Changing a nanobody against translation initiation factor IF-2

The target was translation initiation factor IF-2 from the Terrabacteria group, possibly a single domain of it: MGFADLSIADIAAEYHLPVEKVFHLCDRFKIAYKNQHTCLALEDAKAVISEILASKPKNLNDQDS

The starting binder was a 124-residue nanobody: QVQLVESVGGLVQPGDSLRLSCAASGPNFSILITAWFRQVPGKEREFVSHIDDDGNINYADSVEGRFTISRDSAKRTVYLQMNTLAPEDTAAYYCAALLVRLDGYGTPRMGFSWGQGTLVTVSS

This is the structural model for those sequences.
Amino acid sequence: MGFADLSIADIAAEYHLPVEKVFHLCDRFKIAYKNQHTCLALEDAKAVISEILASKPKNLNDQDS
Amino acid sequence: QVQLVESVGGLVQPGDSLRLSCAASGPNFSILITAWFRQVPGKEREFVSHIDDDGNINYADSVEGRFTISRDSAKRTVYLQMNTLAPEDTAAYYCAALLVRLDGYGTPRMGFSWGQGTLVTVSS
Repeated sequence: MGFADLSIADIAAEYHLPVEKVFHLCDRFKIAYKNQHTCLALEDAKAVISEILASKPKNLNDQDS
Repeated sequence: QVQLVESVGGLVQPGDSLRLSCAASGPNFSILITAWFRQVPGKEREFVSHIDDDGNINYADSVEGRFTISRDSAKRTVYLQMNTLAPEDTAAYYCAALLVRLDGYGTPRMGFSWGQGTLVTVSS
């Protein structure tokens, strides 16, 4: 992926997350969005991605307890 | 075009230390976040640590206290110091980055980049 406007959907795809999880992060950080195609400003994208990384994302198809 | 290059990993004994580096090359970008991931064959990639351009750091619980992430901004290099290595730390280690550059209108554009990975083997 090259340099572009980074949408909520782009972030979700990069980290293999449902778009809804990225929406929840935007809500938590008070980041406005309209839908999954909304592009995030630089500081907003940084905050969301930092939180995704910190939460240690796991795949959704297999969960060992 | 951005390239992330990890240092060569290695074969080490339990209890040993190893330091990995991730150097970013290419023109016209800044690094917002650098992260380390690892992957054991047959499993999903697992988060290890990240550092951002403000110096905020986070670690996975499994490595906290043993691994240290650091940054040398002048060299555009991020390091992962891995101490007290155990066989469970055996994996391919990947660095990844969130990058930014200005386009011809001064608008920030973001991108992701991943290194090719480097193997660390901890055996008894």

Every structure and outcome described here was computed, and none was confirmed by experiment.

The first variant carried F112L, in the binder's CDR3 loop (numbering is sequential along each chain). F112 lay against the target's M1, L6, E14, Y15 and I49. Predicted affinity decreased sharply, and the variant could not be placed on the target with confidence. Leucine is also hydrophobic, so the site probably needed the size or flat shape of the ring.

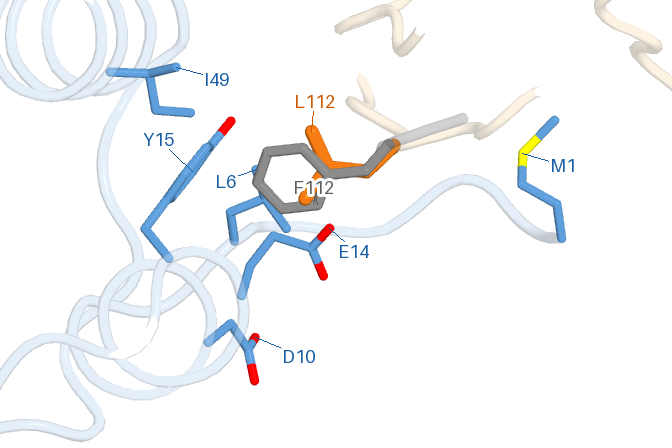
F112L near target M1, L6, E14, Y15 and I49, with the old side chain gray, the new one orange and target residues blue. Each close-up shows one of several predicted models, with close polar atoms joined by dashes; the text counts only contacts that most of the models share.

N58K changed a CDR2 asparagine that touched target A54. This variant came out behind in the prediction. The lysine still touched A54, so the contacts did not explain the loss, although its charge had found no partner.

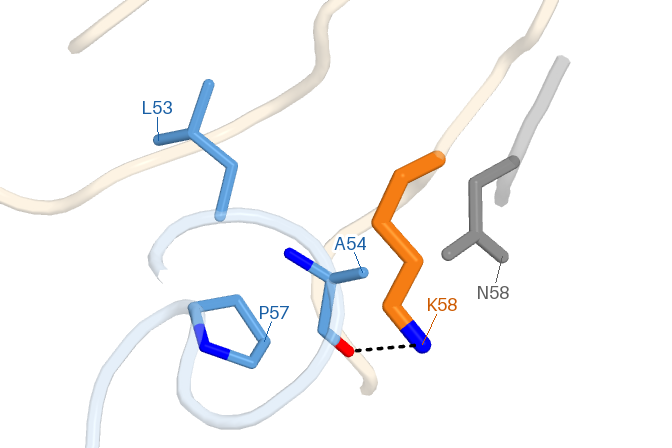
N58K beside target L53, A54 and P57.

N58R put arginine in place of the same asparagine beside target A54. Predicted affinity stayed about level, and the change was not kept. Arginine retained that contact and formed a salt bridge with target E51, while other contacts came and went. The bridge may have only offset the cost of a long, charged side chain here.

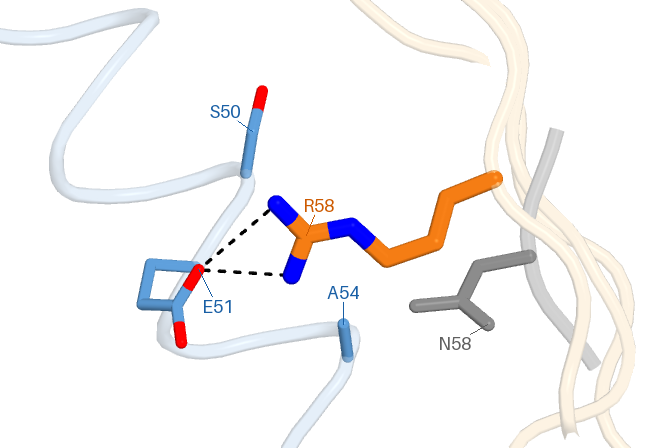
N58R with target S50, E51 and A54.

Next door in CDR2, Y59E replaced a tyrosine that only grazed target K56. The modelled interface was essentially unchanged, leaving the starting design as the incumbent. The glutamate made no lasting contact, which suggested a position too peripheral to matter much.

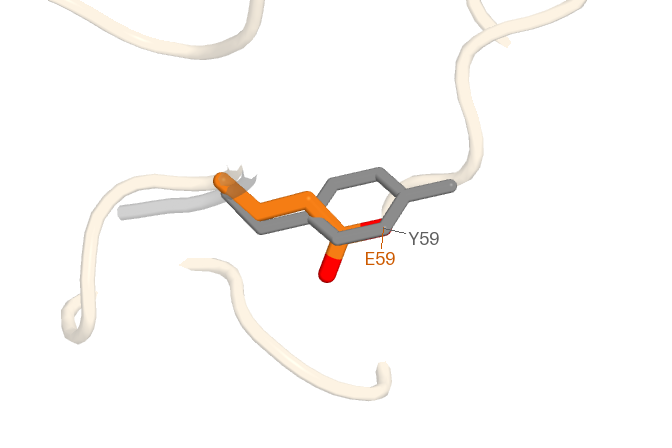
Y59E, with no target residue close enough to be drawn.

One variant combined L32I and I33V in CDR1 with D52I and D53T in CDR2. L32 had touched target L42, and I33 target K46, I49 and S50. Both aspartates had met K46, D53 through a salt bridge. The modelled interaction got much weaker, and no reliable pose emerged. Removing negative charge beside K46 while reshaping the hydrophobic contacts was a plausible cause, but no single change could be blamed.

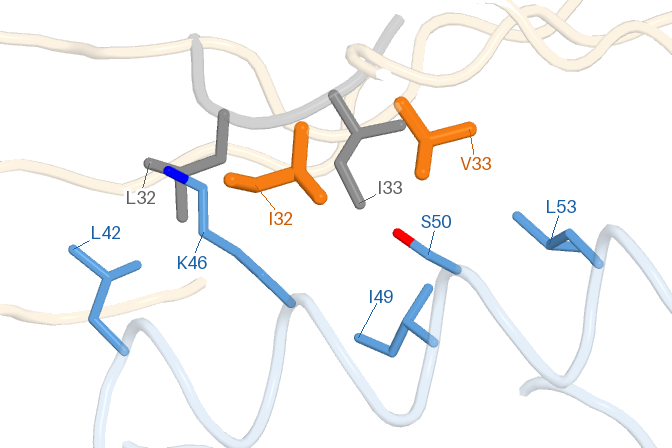
I33V and L32I near target L42, K46, I49, S50 and L53.

R101W, R109L, M110S and F112I came together in CDR3. Both arginines had rested on target F3, with R109 also touching A4 and forming a salt bridge to D5. M110 had made a backbone hydrogen bond with target A4 and touched L6, L42 and A45, while F112 filled its site by Y15. The variant fell far behind in the prediction, with its position on the target uncertain. It had given up a charge pair and hydrophobic bulk at once, and either could have mattered.

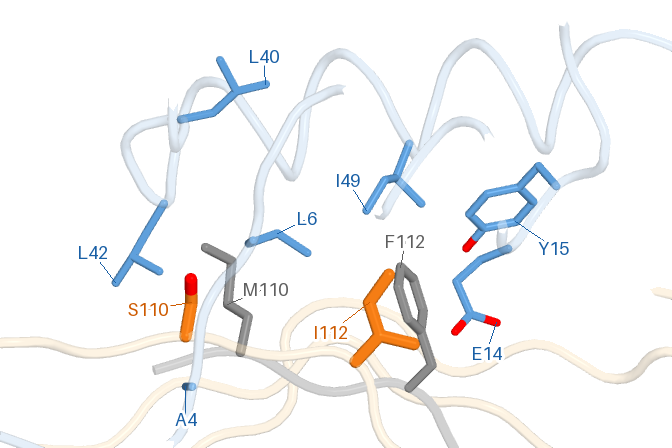
M110S and F112I among target A4, L6, E14, Y15, L42 and I49.

R101Y changed only the CDR3 arginine that leaned on target F3. Predicted affinity decreased steeply. There was no dependable pose to inspect, so the reason stayed unclear. Two aromatic rings can stack well, but perhaps this spot needed arginine's flexibility or charge.

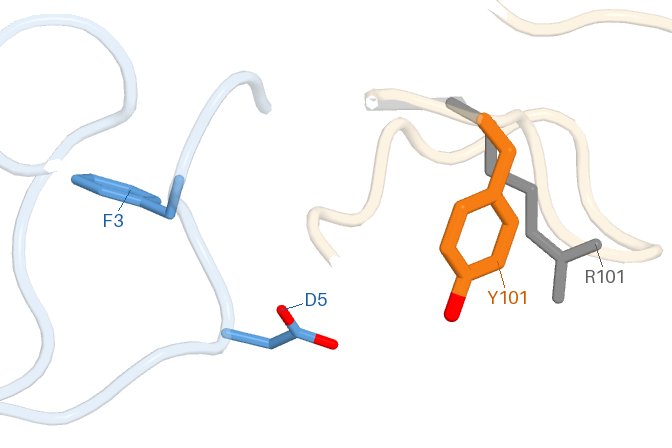
R101Y next to target F3 and D5.

L102Y altered the neighbouring CDR3 residue, which had no consistent contact with the target. The modelled interface improved, and this variant became the incumbent. The tyrosine brushed target L42, and elsewhere binder D61 met target K56. Such light contacts explained little, though the larger ring may have helped to settle the loop.

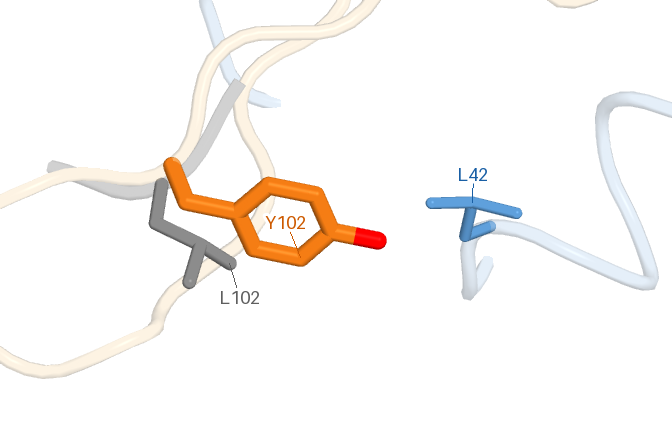
L102Y and target L42.

With Y102 in place, G111P replaced a CDR3 glycine that lightly touched target G2 and F3. The modelled interface deteriorated badly, and the binder had no convincing placement. Glycine allows backbone angles that proline forbids, so the change probably distorted the stretch that positioned M110 and F112.

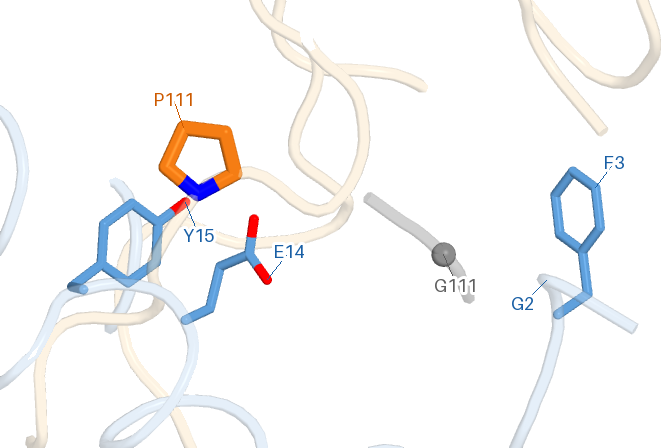
G111P laid onto the earlier design's pose, near target G2, F3, E14 and Y15.

F112H exchanged the ring lying against target L6, E14, Y15 and I49 for a smaller, polar one. In the prediction it came out far behind the incumbent. Histidine kept the first three contacts and formed a hydrogen bond to Y15, but no longer reached I49. The new bond apparently could not make up for poorer hydrophobic burial.

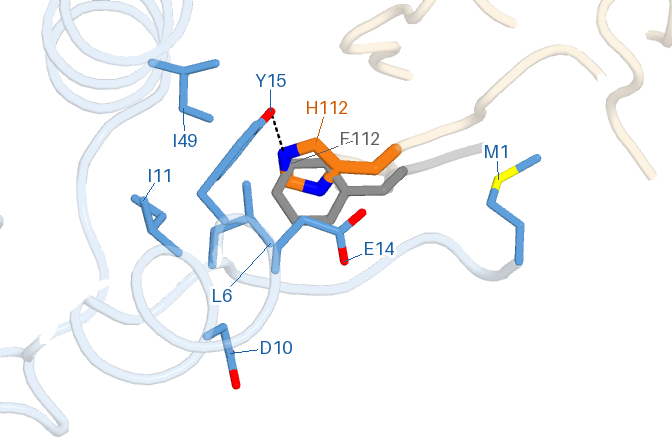
F112H surrounded by target L6, E14, Y15 and I49.

P108Y replaced a CDR3 proline that sat against target L42. The modelled interaction got weaker. Tyrosine still touched L42, so the cost may have lain in losing proline's restraint on the loop. The contact between binder D61 and target K56 also disappeared.

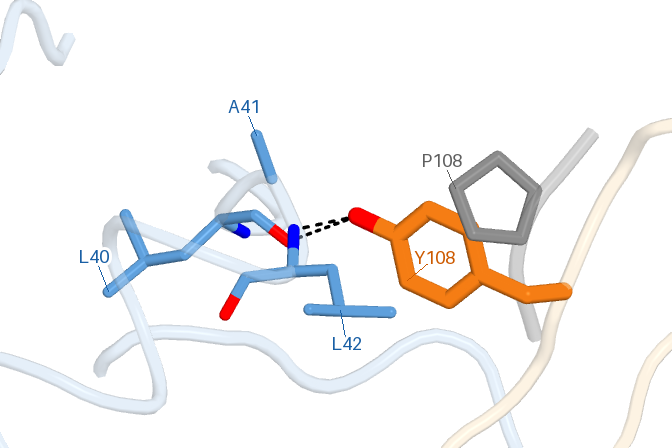
P108Y beside target L40, A41 and L42.

R109K swapped one positive residue for another where CDR3 touched target F3 and A4 and paired with D5. Predicted affinity increased, and the change joined L102Y in the incumbent. Lysine kept the same partners, salt bridge included, so the contacts did not account for the gain. Its smaller tip may simply have fitted better. Binder D61 lost target K56 here too, suggesting that this contact was dispensable.

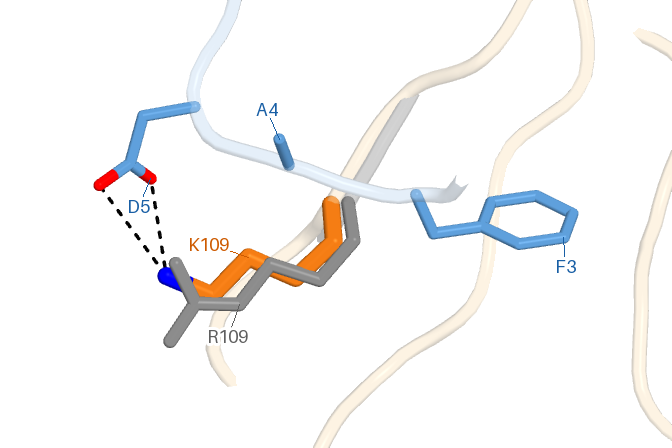
R109K with target F3, A4 and D5.

The next variant combined A35M in CDR1 with L98F, G104S and Y105S in CDR3. A35 had touched target L53 and L98 target I49, while G104 and Y105 had no regular partners. It came out ahead in the prediction, and all four changes were carried forward. M35 stayed on L53, F98 reached target L6 and K46 as well as I49, and neither serine engaged the target. Binder F47 gained target P57, while contacts with target S50 and one with L53 were lost. Fuller packing against the target's helical face was a likely reason, though none of the changes was tested alone.

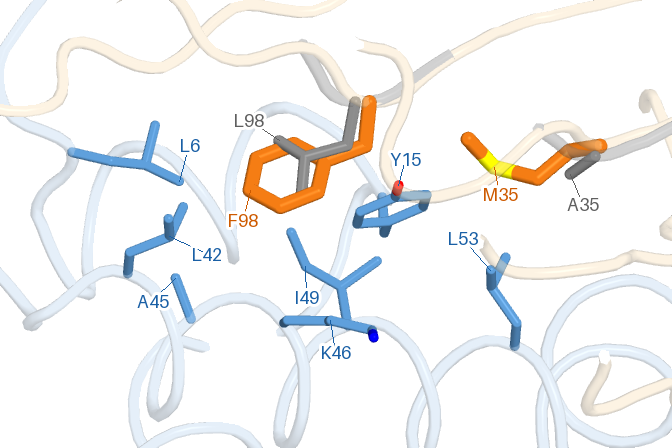
L98F and A35M facing target L6, K46, I49 and L53.

D54F in CDR2 was then combined with L99I, K109E and F112I in CDR3. D54 had formed a salt bridge with target K46, and K109 one with target D5. L99 and K109 had both touched target F3, and F112 had occupied its usual site. A large decrease in predicted affinity followed, with no trustworthy pose. The changes removed both charge pairs, put a negative residue where D5 had met a positive one, and took away the F112 ring. Any of these could have contributed.

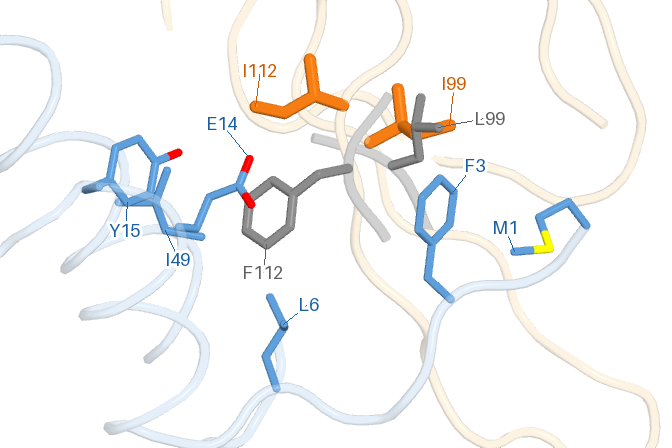
F112I and L99I near target F3, L6, E14, Y15 and I49.

D52G removed a CDR2 side chain that rested against target K46. The modelled interaction was about as strong as before, and the incumbent stayed. Glycine made no stable contact and binder D54 lost its bridge to K46, while binder N58 and F98 picked up target A54 and A45, respectively. Those gains, or the remaining bridge from binder D53, may have cushioned the loss.

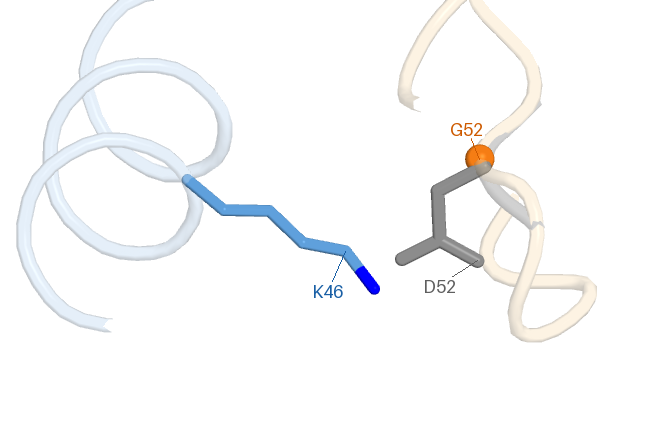
D52G beside target K46.

M110V shortened the CDR3 residue that touched target L6 and L42 and bonded to the backbone of A4. The modelled interface deteriorated. Valine preserved the hydrogen bond and the L6 contact but fell short of L42. Methionine's reach seemed to be worth more than the contacts gained elsewhere with target M1 and A54.

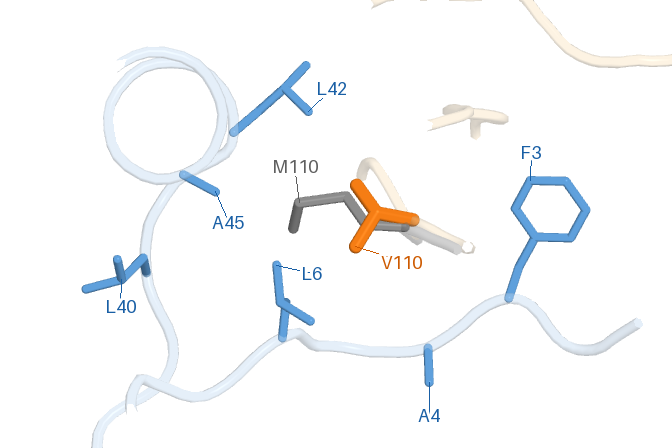
M110V among target A4, L6, L42 and A45.

F112V put a small, branched side chain in place of the ring that touched target L6, E14, Y15 and I49. The modelled interaction became far weaker, and the complex had no well-defined arrangement. Together with the leucine and histidine variants, this pointed to a site that needed a large, nonpolar ring.

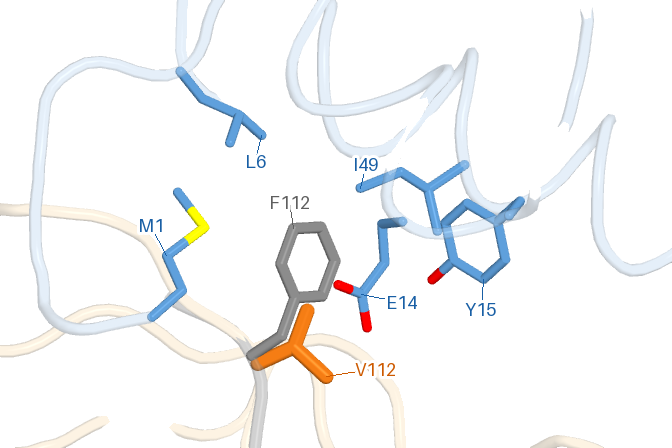
F112V laid onto the earlier design's pose, near target L6, E14, Y15 and I49.

The best design overall carried A35M, L98F, L102Y, G104S, Y105S and R109K. It came out far ahead of the start in the prediction, with a confidently modelled interface. Its sequence was: QVQLVESVGGLVQPGDSLRLSCAASGPNFSILITMWFRQVPGKEREFVSHIDDDGNINYADSVEGRFTISRDSAKRTVYLQMNTLAPEDTAAYYCAAFLVRYDSSGTPKMGFSWGQGTLVTVSS

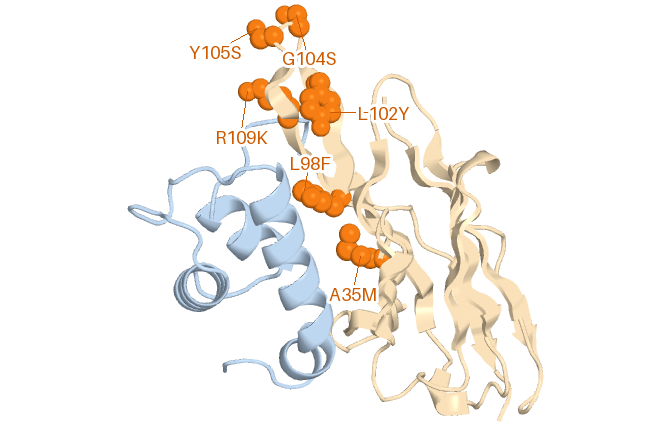
The final complex, with the target pale blue, the binder pale orange and side chains that differ from the start as orange spheres.

Against this target, the predictions favored a binder anchored by CDR3. The clearest preference was for phenylalanine at binder position 112, set against target L6, E14, Y15 and I49. Leading up to it, they favored proline at 108, a positive residue at 109 facing target D5 (lysine over arginine), a long hydrophobic side chain at 110 reaching target L42, and glycine over proline at 111. Arginine at 101 beside target F3 and tyrosine at 102 were also preferred.

Along the target's helical face, the favored design had bulky hydrophobic residues at binder positions 98 and 35, covering target I49 and L53, although that evidence came from a combined change. It also kept binder D53 and D54 paired with target K46, while positions 52 and 59 each tolerated the one change tried alone. The predictions argued against a smaller or more polar residue at 112, a shorter one at 110, proline at 111, tyrosine at 101 or 108, and lysine at 58, as well as combined changes that disturbed salt bridges and hydrophobic packing together.